Q: A serine sits at the tip of one helix, beside a hydrophobic patch, on our target, an anti-sigma factor antagonist from a Spirochaetota bacterium. The binder is a 65-residue miniprotein.

Target sequence: MNIKHEIKDRVLIISIEGELISPQALDTDKHIIALIEKEKKERVIIDLTKVDFIDSTGLGILVTIRLYCKKNKILFATVGVNEKIKRTFTVTEMTSFLNIHDTIDKLL

Starting binder: SEVREWLVKMMHELINKKATAEEAEEYIKEFKEKVKDDGFDDDDDIDYDDVEKILIAIAKLAELQ

Predicted starting complex, target first:
């Protein structure tokens, strides 16, 4: 599992690659939150385009980052979910809370 | 907020135990009782409906896997 980031204007874009599952994803929320604290941008976008699968650990990671952003008044969005992951968010009713969008284009 | 910290802790517990939906309902019951008893000092950064949705979502996903 790999994490990359880039900055576009006032937006921090964090791209995750691989599977967002236990155990390889452990502490991913801490690493991403540390990056958000360092870059101090007004908006954070989590790009899941290259994420193949998410388990309960992966969902907890996304929720933790979302809650951190809300506490610190950072705008949060999630993009690039495949159809399997989109269905997971629909079934768990997390689409609105995680602010899921199909592509990053509408957010930039 | 105290609610956000409580929630993050409870999510961790549910994930680590591979909790069932029934176990998540117990945490939701505990949350509702604390809210009724004014047991949280600060909750401005969280919607209480989100707390319940999050705990249920974690348990549902654990059961599907």

How does it sit?

A: Its first and third helices cover the patch, between target Ser56 at one end and Lys71 at the other. Every structure and binding outcome here is computed, not measured. Each design mutates the binder and is compared with the reference, the best so far.

Q: Valine 8 to alanine comes with lysine 60 to tyrosine. Val8 grazes target Thr64 and Leu67; Lys60 grazes Val91, Thr92 and Glu93. Is the pair enhancing, neutral or detrimental?

A: Neutral in predicted affinity, so neither is kept. Tyr60 packs against target Thr88, Val91 and Thr92, while Ala8 has no lasting contact. Gains and losses may cancel.

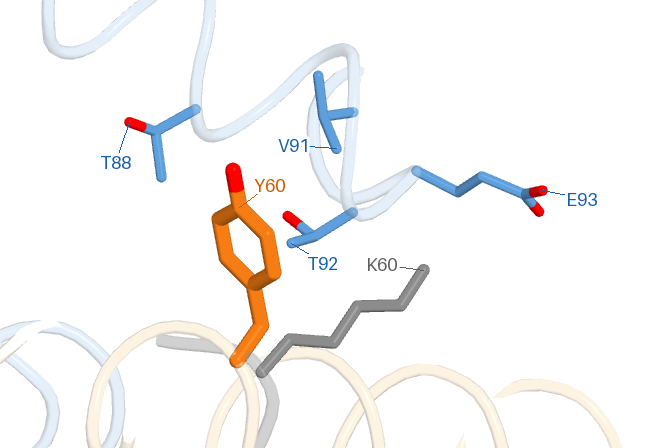
Lysine 60 to tyrosine near target Thr88, Val91 and Thr92, with the old side chain gray, the new orange and target residues blue. Dashes in these pictures mark polar contacts in a single prediction; the text goes by what most predictions agree on, which may be fewer bonds.

Q: Asp50 rests against target Phe97. Would aspartate 50 to serine impair recognition?

A: Yes, predicted recognition suffers. Ser50 hardly reaches the ring, probably because it is too short.

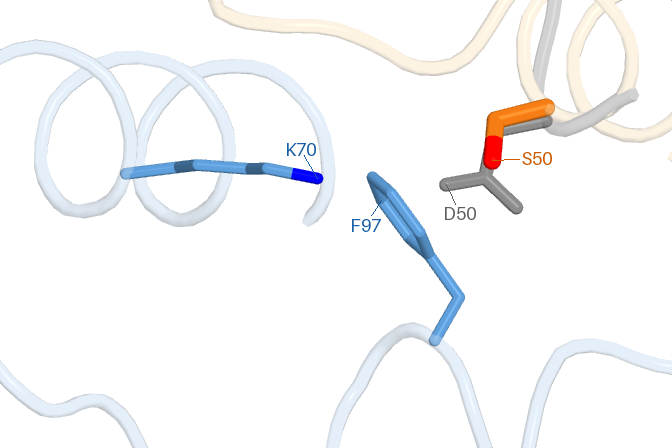
Aspartate 50 to serine, with target Lys70 and Phe97.

Q: Asp45 lies against target Lys71, and Ala62 brushes Ser56. True or false: aspartate 45 to arginine with alanine 62 to arginine binds less tightly.

A: True, in the prediction. Arg45 lies along target Lys70, Lys71 and Lys73, while Arg62 still only brushes Ser56. Charge repulsion from the lysines is plausible, though either mutation could be responsible.

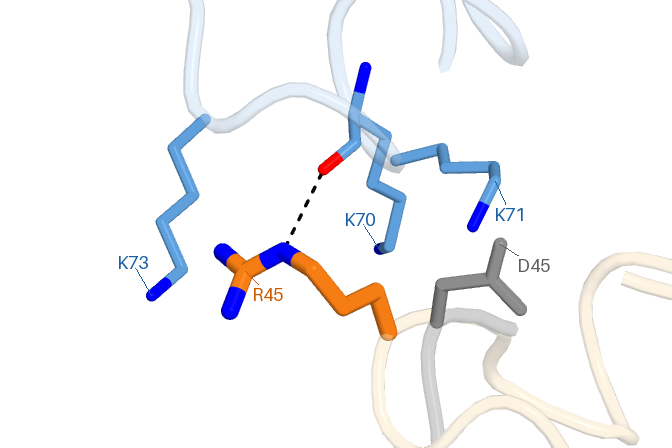
Aspartate 45 to arginine, with target Lys70, Lys71 and Lys73.

Q: Leu7 skims target Leu67, and Ile58 packs against Leu59. How would you classify leucine 7 to phenylalanine with isoleucine 58 to alanine?

A: Strongly detrimental to predicted binding, with no reliable placement of the binder. Ala58 might leave a cavity, or Phe7 might crowd its neighbors.

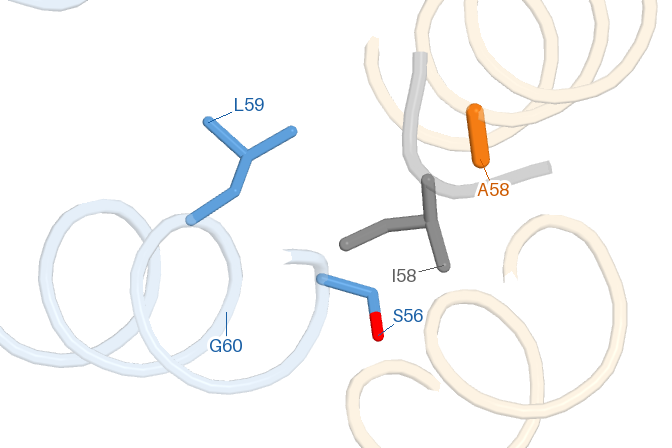
Isoleucine 58 to alanine, with target Ser56, Leu59 and Gly60.

Q: Suppose I say that alanine 62 to asparagine, where the alanine brushes target Ser56, impairs recognition. True?

A: Not true; predicted recognition improves, and this becomes the reference. Asn62 hydrogen-bonds to target Ser56, and an amide partner for that serine likely explains the gain. Binder Lys60 also settles against target Thr92, although binder Gln65 loses its bond to the Ser56 backbone.

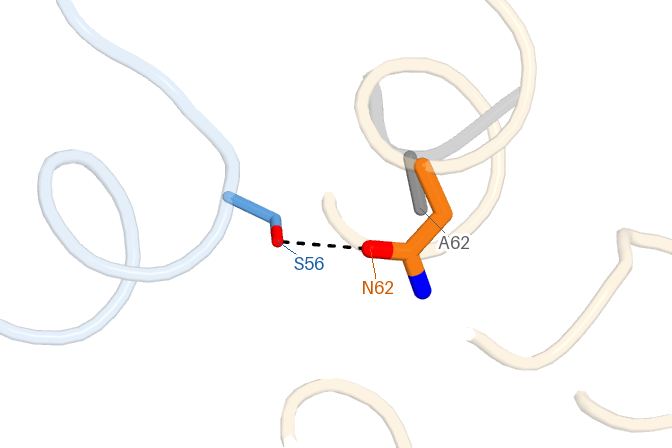
Alanine 62 to asparagine, with target Ser56.

Q: Ile15 covers target Ser56 and Thr57, and Gln65 leans on Asp55. Does isoleucine 15 to methionine with glutamine 65 to arginine bind less tightly than the reference?

A: Yes, far less tightly by prediction. Both new side chains keep the same partners, so the contacts do not explain the drop.

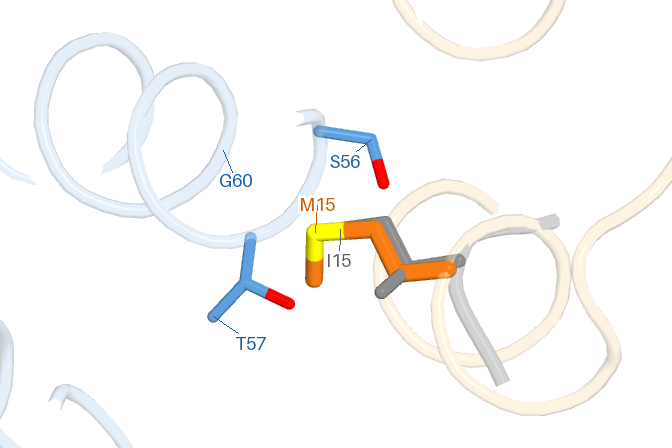
Isoleucine 15 to methionine, with target Ser56, Thr57 and Gly60.

Q: Met11 packs against target Val63. Is methionine 11 to lysine enhancing, neutral or detrimental?

A: Detrimental to predicted affinity. Lys11 touches target Gly60, Val63 and Thr64, hydrogen-bonding to Thr64 and the Gly60 backbone. Those bonds probably cannot repay the cost of taking a charge out of water and onto a hydrophobic surface.

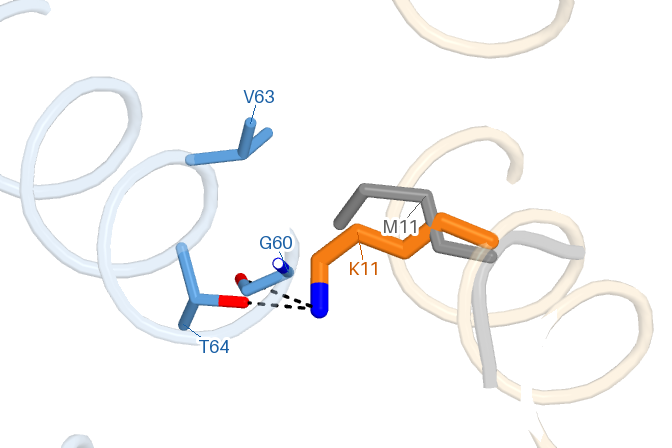
Methionine 11 to lysine, with target Gly60, Val63 and Thr64.

Q: Asp47 just reaches target Lys70. My claim is that aspartate 47 to asparagine impairs recognition.

A: Predicted recognition stays steady, and the reference stands. Asn47 is equally peripheral, suggesting that the charge here contributes little.

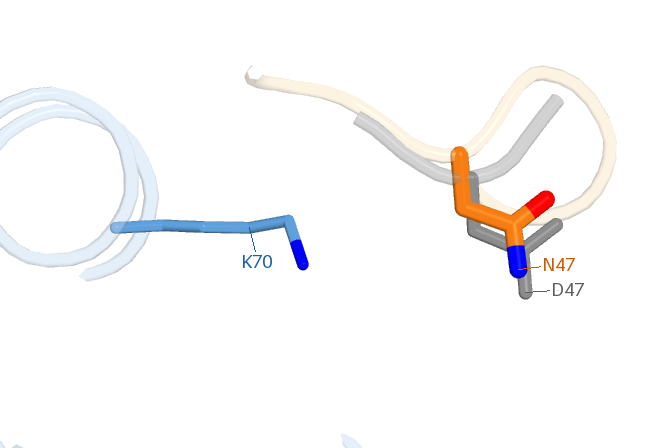
Aspartate 47 to asparagine, with target Lys70.

Q: Asn16 has no lasting target contact. True or false: asparagine 16 to alanine loosens binding.

A: False; modelled binding is roughly equal, and the mutation is dropped. Ala16 also stays clear of the target. Binder Leu7 now packs against target Leu67, without evident benefit.

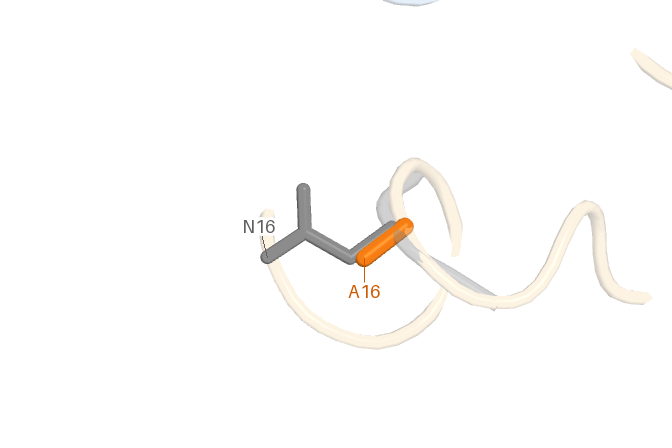
Asparagine 16 to alanine, with no target residue close enough to draw.

Q: Lys18 grazes target Ser56, while binder Ile54 nestles among target Val63, Met94 and Phe97. What is the effect of lysine 18 to leucine with isoleucine 54 to phenylalanine?

A: Severely detrimental in the prediction, which finds no convincing complex. A rigid ring may not fit where the isoleucine does, but Leu18 cannot be ruled out.

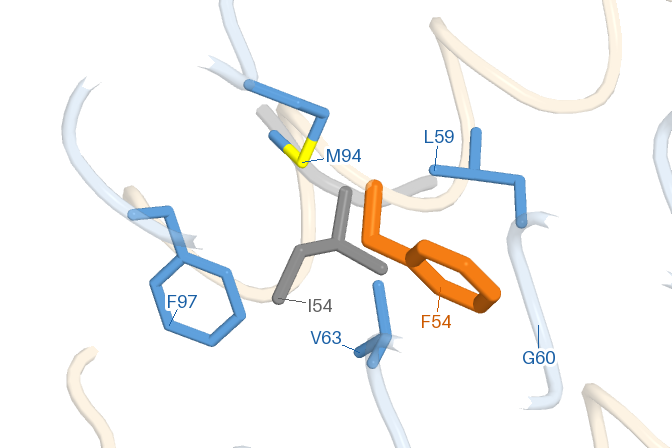
Isoleucine 54 to phenylalanine, with target Val63, Met94 and Phe97.

Q: Ala57 sits against target Thr92 and Met94, and Gln65 against Asp55. Would alanine 57 to arginine with glutamine 65 to asparagine impair recognition?

A: Yes, predicted recognition falls sharply, and the binder's position becomes uncertain. A long, charged side chain in alanine's small space is a likely cause, though the mutations are not separated.

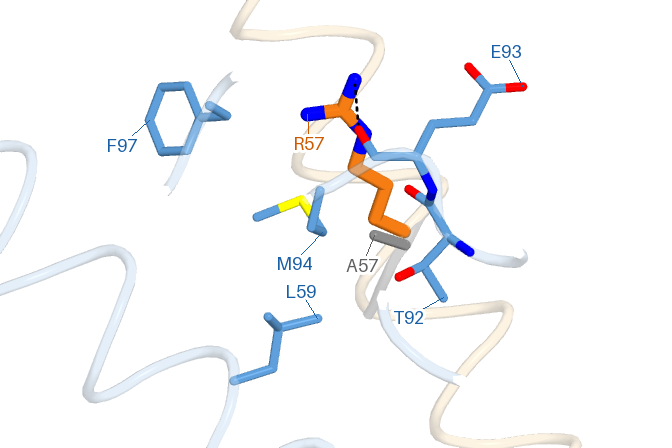
Alanine 57 to arginine, with target Leu59, Thr92 and Met94.

Q: True or false: alanine 57 to leucine, at that same spot by target Thr92 and Met94, binds less tightly.

A: True, as computed. Leu57 adds target Leu59 and Phe89 to its partners, and binder Lys53 forms a salt bridge with target Glu93. But binder Ile58 loses target Leu59, Leu61 loses Thr88, and Asp45 loses Lys71. The extra bulk seems to lever its neighbors away.

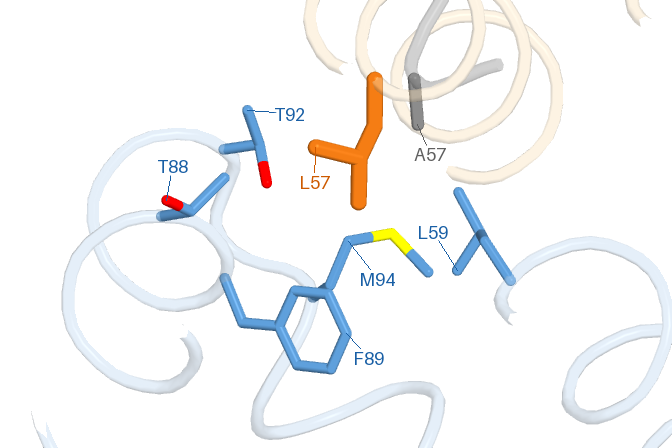
Alanine 57 to leucine, with target Leu59, Phe89, Thr92 and Met94.

Q: Arg4 packs against target Leu67 and Lys71, close to the lysine's like charge. How would you classify arginine 4 to tyrosine?

A: Neutral for predicted affinity, so the reference is unchanged. Tyr4 keeps target Leu67 but leaves Lys71, and binder Ile54 trades target Met94 for Leu67. Relief from repulsion may be offset by lost packing.

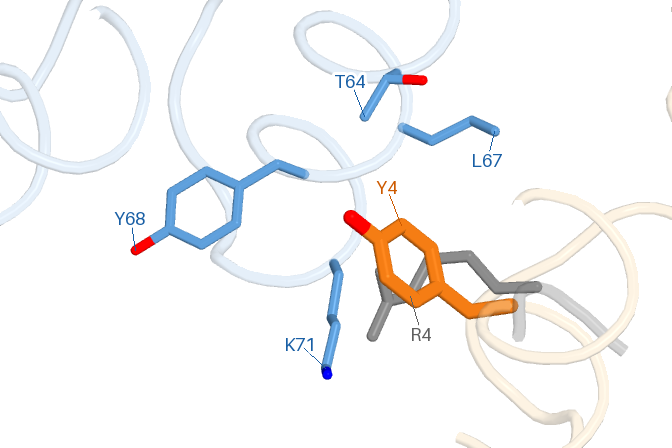
Arginine 4 to tyrosine, with target Leu67, Tyr68 and Lys71.

Q: Asn62 hydrogen-bonds to target Ser56. Is it true that asparagine 62 to valine impairs recognition?

A: True, predicted recognition is impaired. Val62 only skims the serine, and binder Ile15 slips off target Thr57. Like alanine, valine has no side-chain group for hydrogen bonding, which supports the idea that this bond matters.

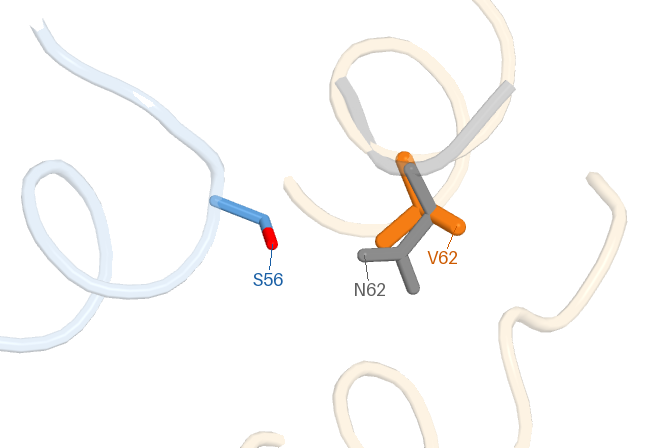
Asparagine 62 to valine, with target Ser56.

Q: Gln65 leans on target Asp55. True or false: glutamine 65 to glutamate binds less tightly.

A: False; expected binding is about equal, and Gln65 stays. Glu65 hydrogen-bonds to the target's Ser56 backbone but puts a negative charge beside Asp55, perhaps an even trade.

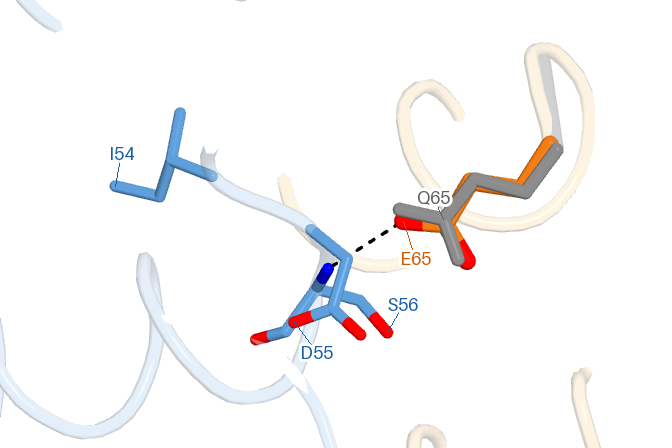
Glutamine 65 to glutamate, with target Ile54, Asp55 and Ser56.

Q: Arg4 touches target Leu67 and Lys71, and Asp45 also touches Lys71. Is arginine 4 to tyrosine with aspartate 45 to asparagine enhancing, neutral or detrimental?

A: Enhancing, by prediction, and both join Asn62 in the new reference. Tyr4 packs against target Leu67, Tyr68 and Lys71, and Asn45 hydrogen-bonds to the Lys70 backbone. Binder Leu7 and Ile54 also close onto target Leu67. Since Tyr4 alone is neutral, Asn45 appears to matter, either by itself or by helping the ring settle.

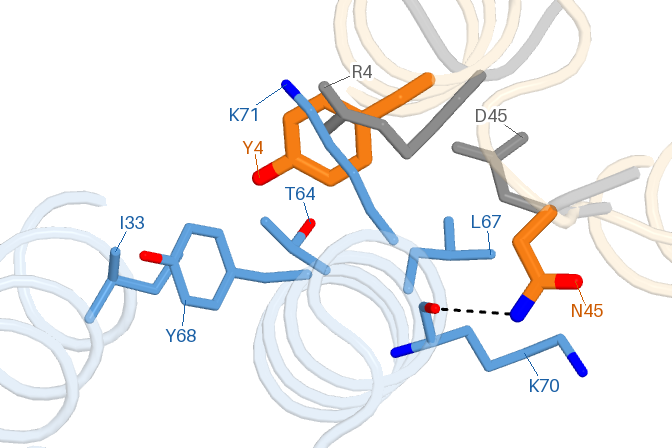
Arginine 4 to tyrosine and aspartate 45 to asparagine, with target Leu67, Tyr68, Lys70 and Lys71.

Q: Glu26, on the binder's second helix, makes no stable target contact. Would glutamate 26 to alanine impair recognition?

A: No, predicted recognition holds steady, and the mutation is not kept. Ala26 is also outside the interface, which probably explains the indifference.

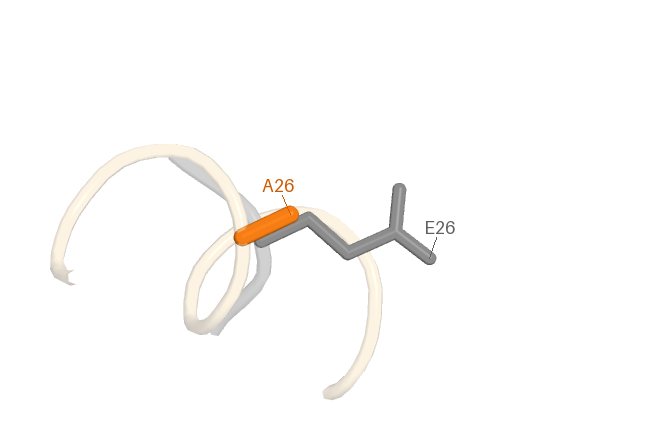
Glutamate 26 to alanine, with no target residue near enough to show.

Q: Which design is best overall?

A: The one with arginine 4 to tyrosine, aspartate 45 to asparagine and alanine 62 to asparagine. Its predicted binding is far better than the start's, and its interface is modelled with confidence.

Final binder: SEVYEWLVKMMHELINKKATAEEAEEYIKEFKEKVKDDGFDDDDNIDYDDVEKILIAIAKLNELQ

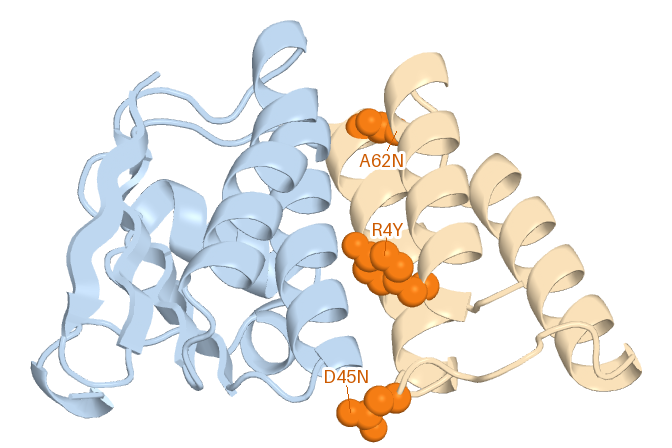
The final complex, with the target pale blue, the binder pale orange and the mutated side chains as orange spheres.

Q: What does this target want from a binder?

A: The predictions favor a closely fitted hydrophobic center. Binder Met11, Ile54, Ile58 and Leu61 cover the patch formed by target Leu59, Val63, Leu67, Met94 and Phe97, and a small Ala57 fits against Thr92 and Met94. Binder Ile15 covers target Ser56 and Thr57, and Asp50 reaches Phe97.

At the edges, they favor uncharged hydrogen-bonding partners: binder Asn62 for target Ser56, and Asn45 for the Lys70 backbone, together with an aromatic Tyr4 against Leu67, Tyr68 and Lys71.

They disfavor lysine at binder position 11, bulk at 57, a shorter side chain at 50 and a nonpolar one at 62. Paired mutations suggest, less firmly, avoiding arginine at 45, a ring at 54 and alanine at 58. Extra contacts alone do not ensure better predicted binding, especially when they bury a charge or displace existing packing.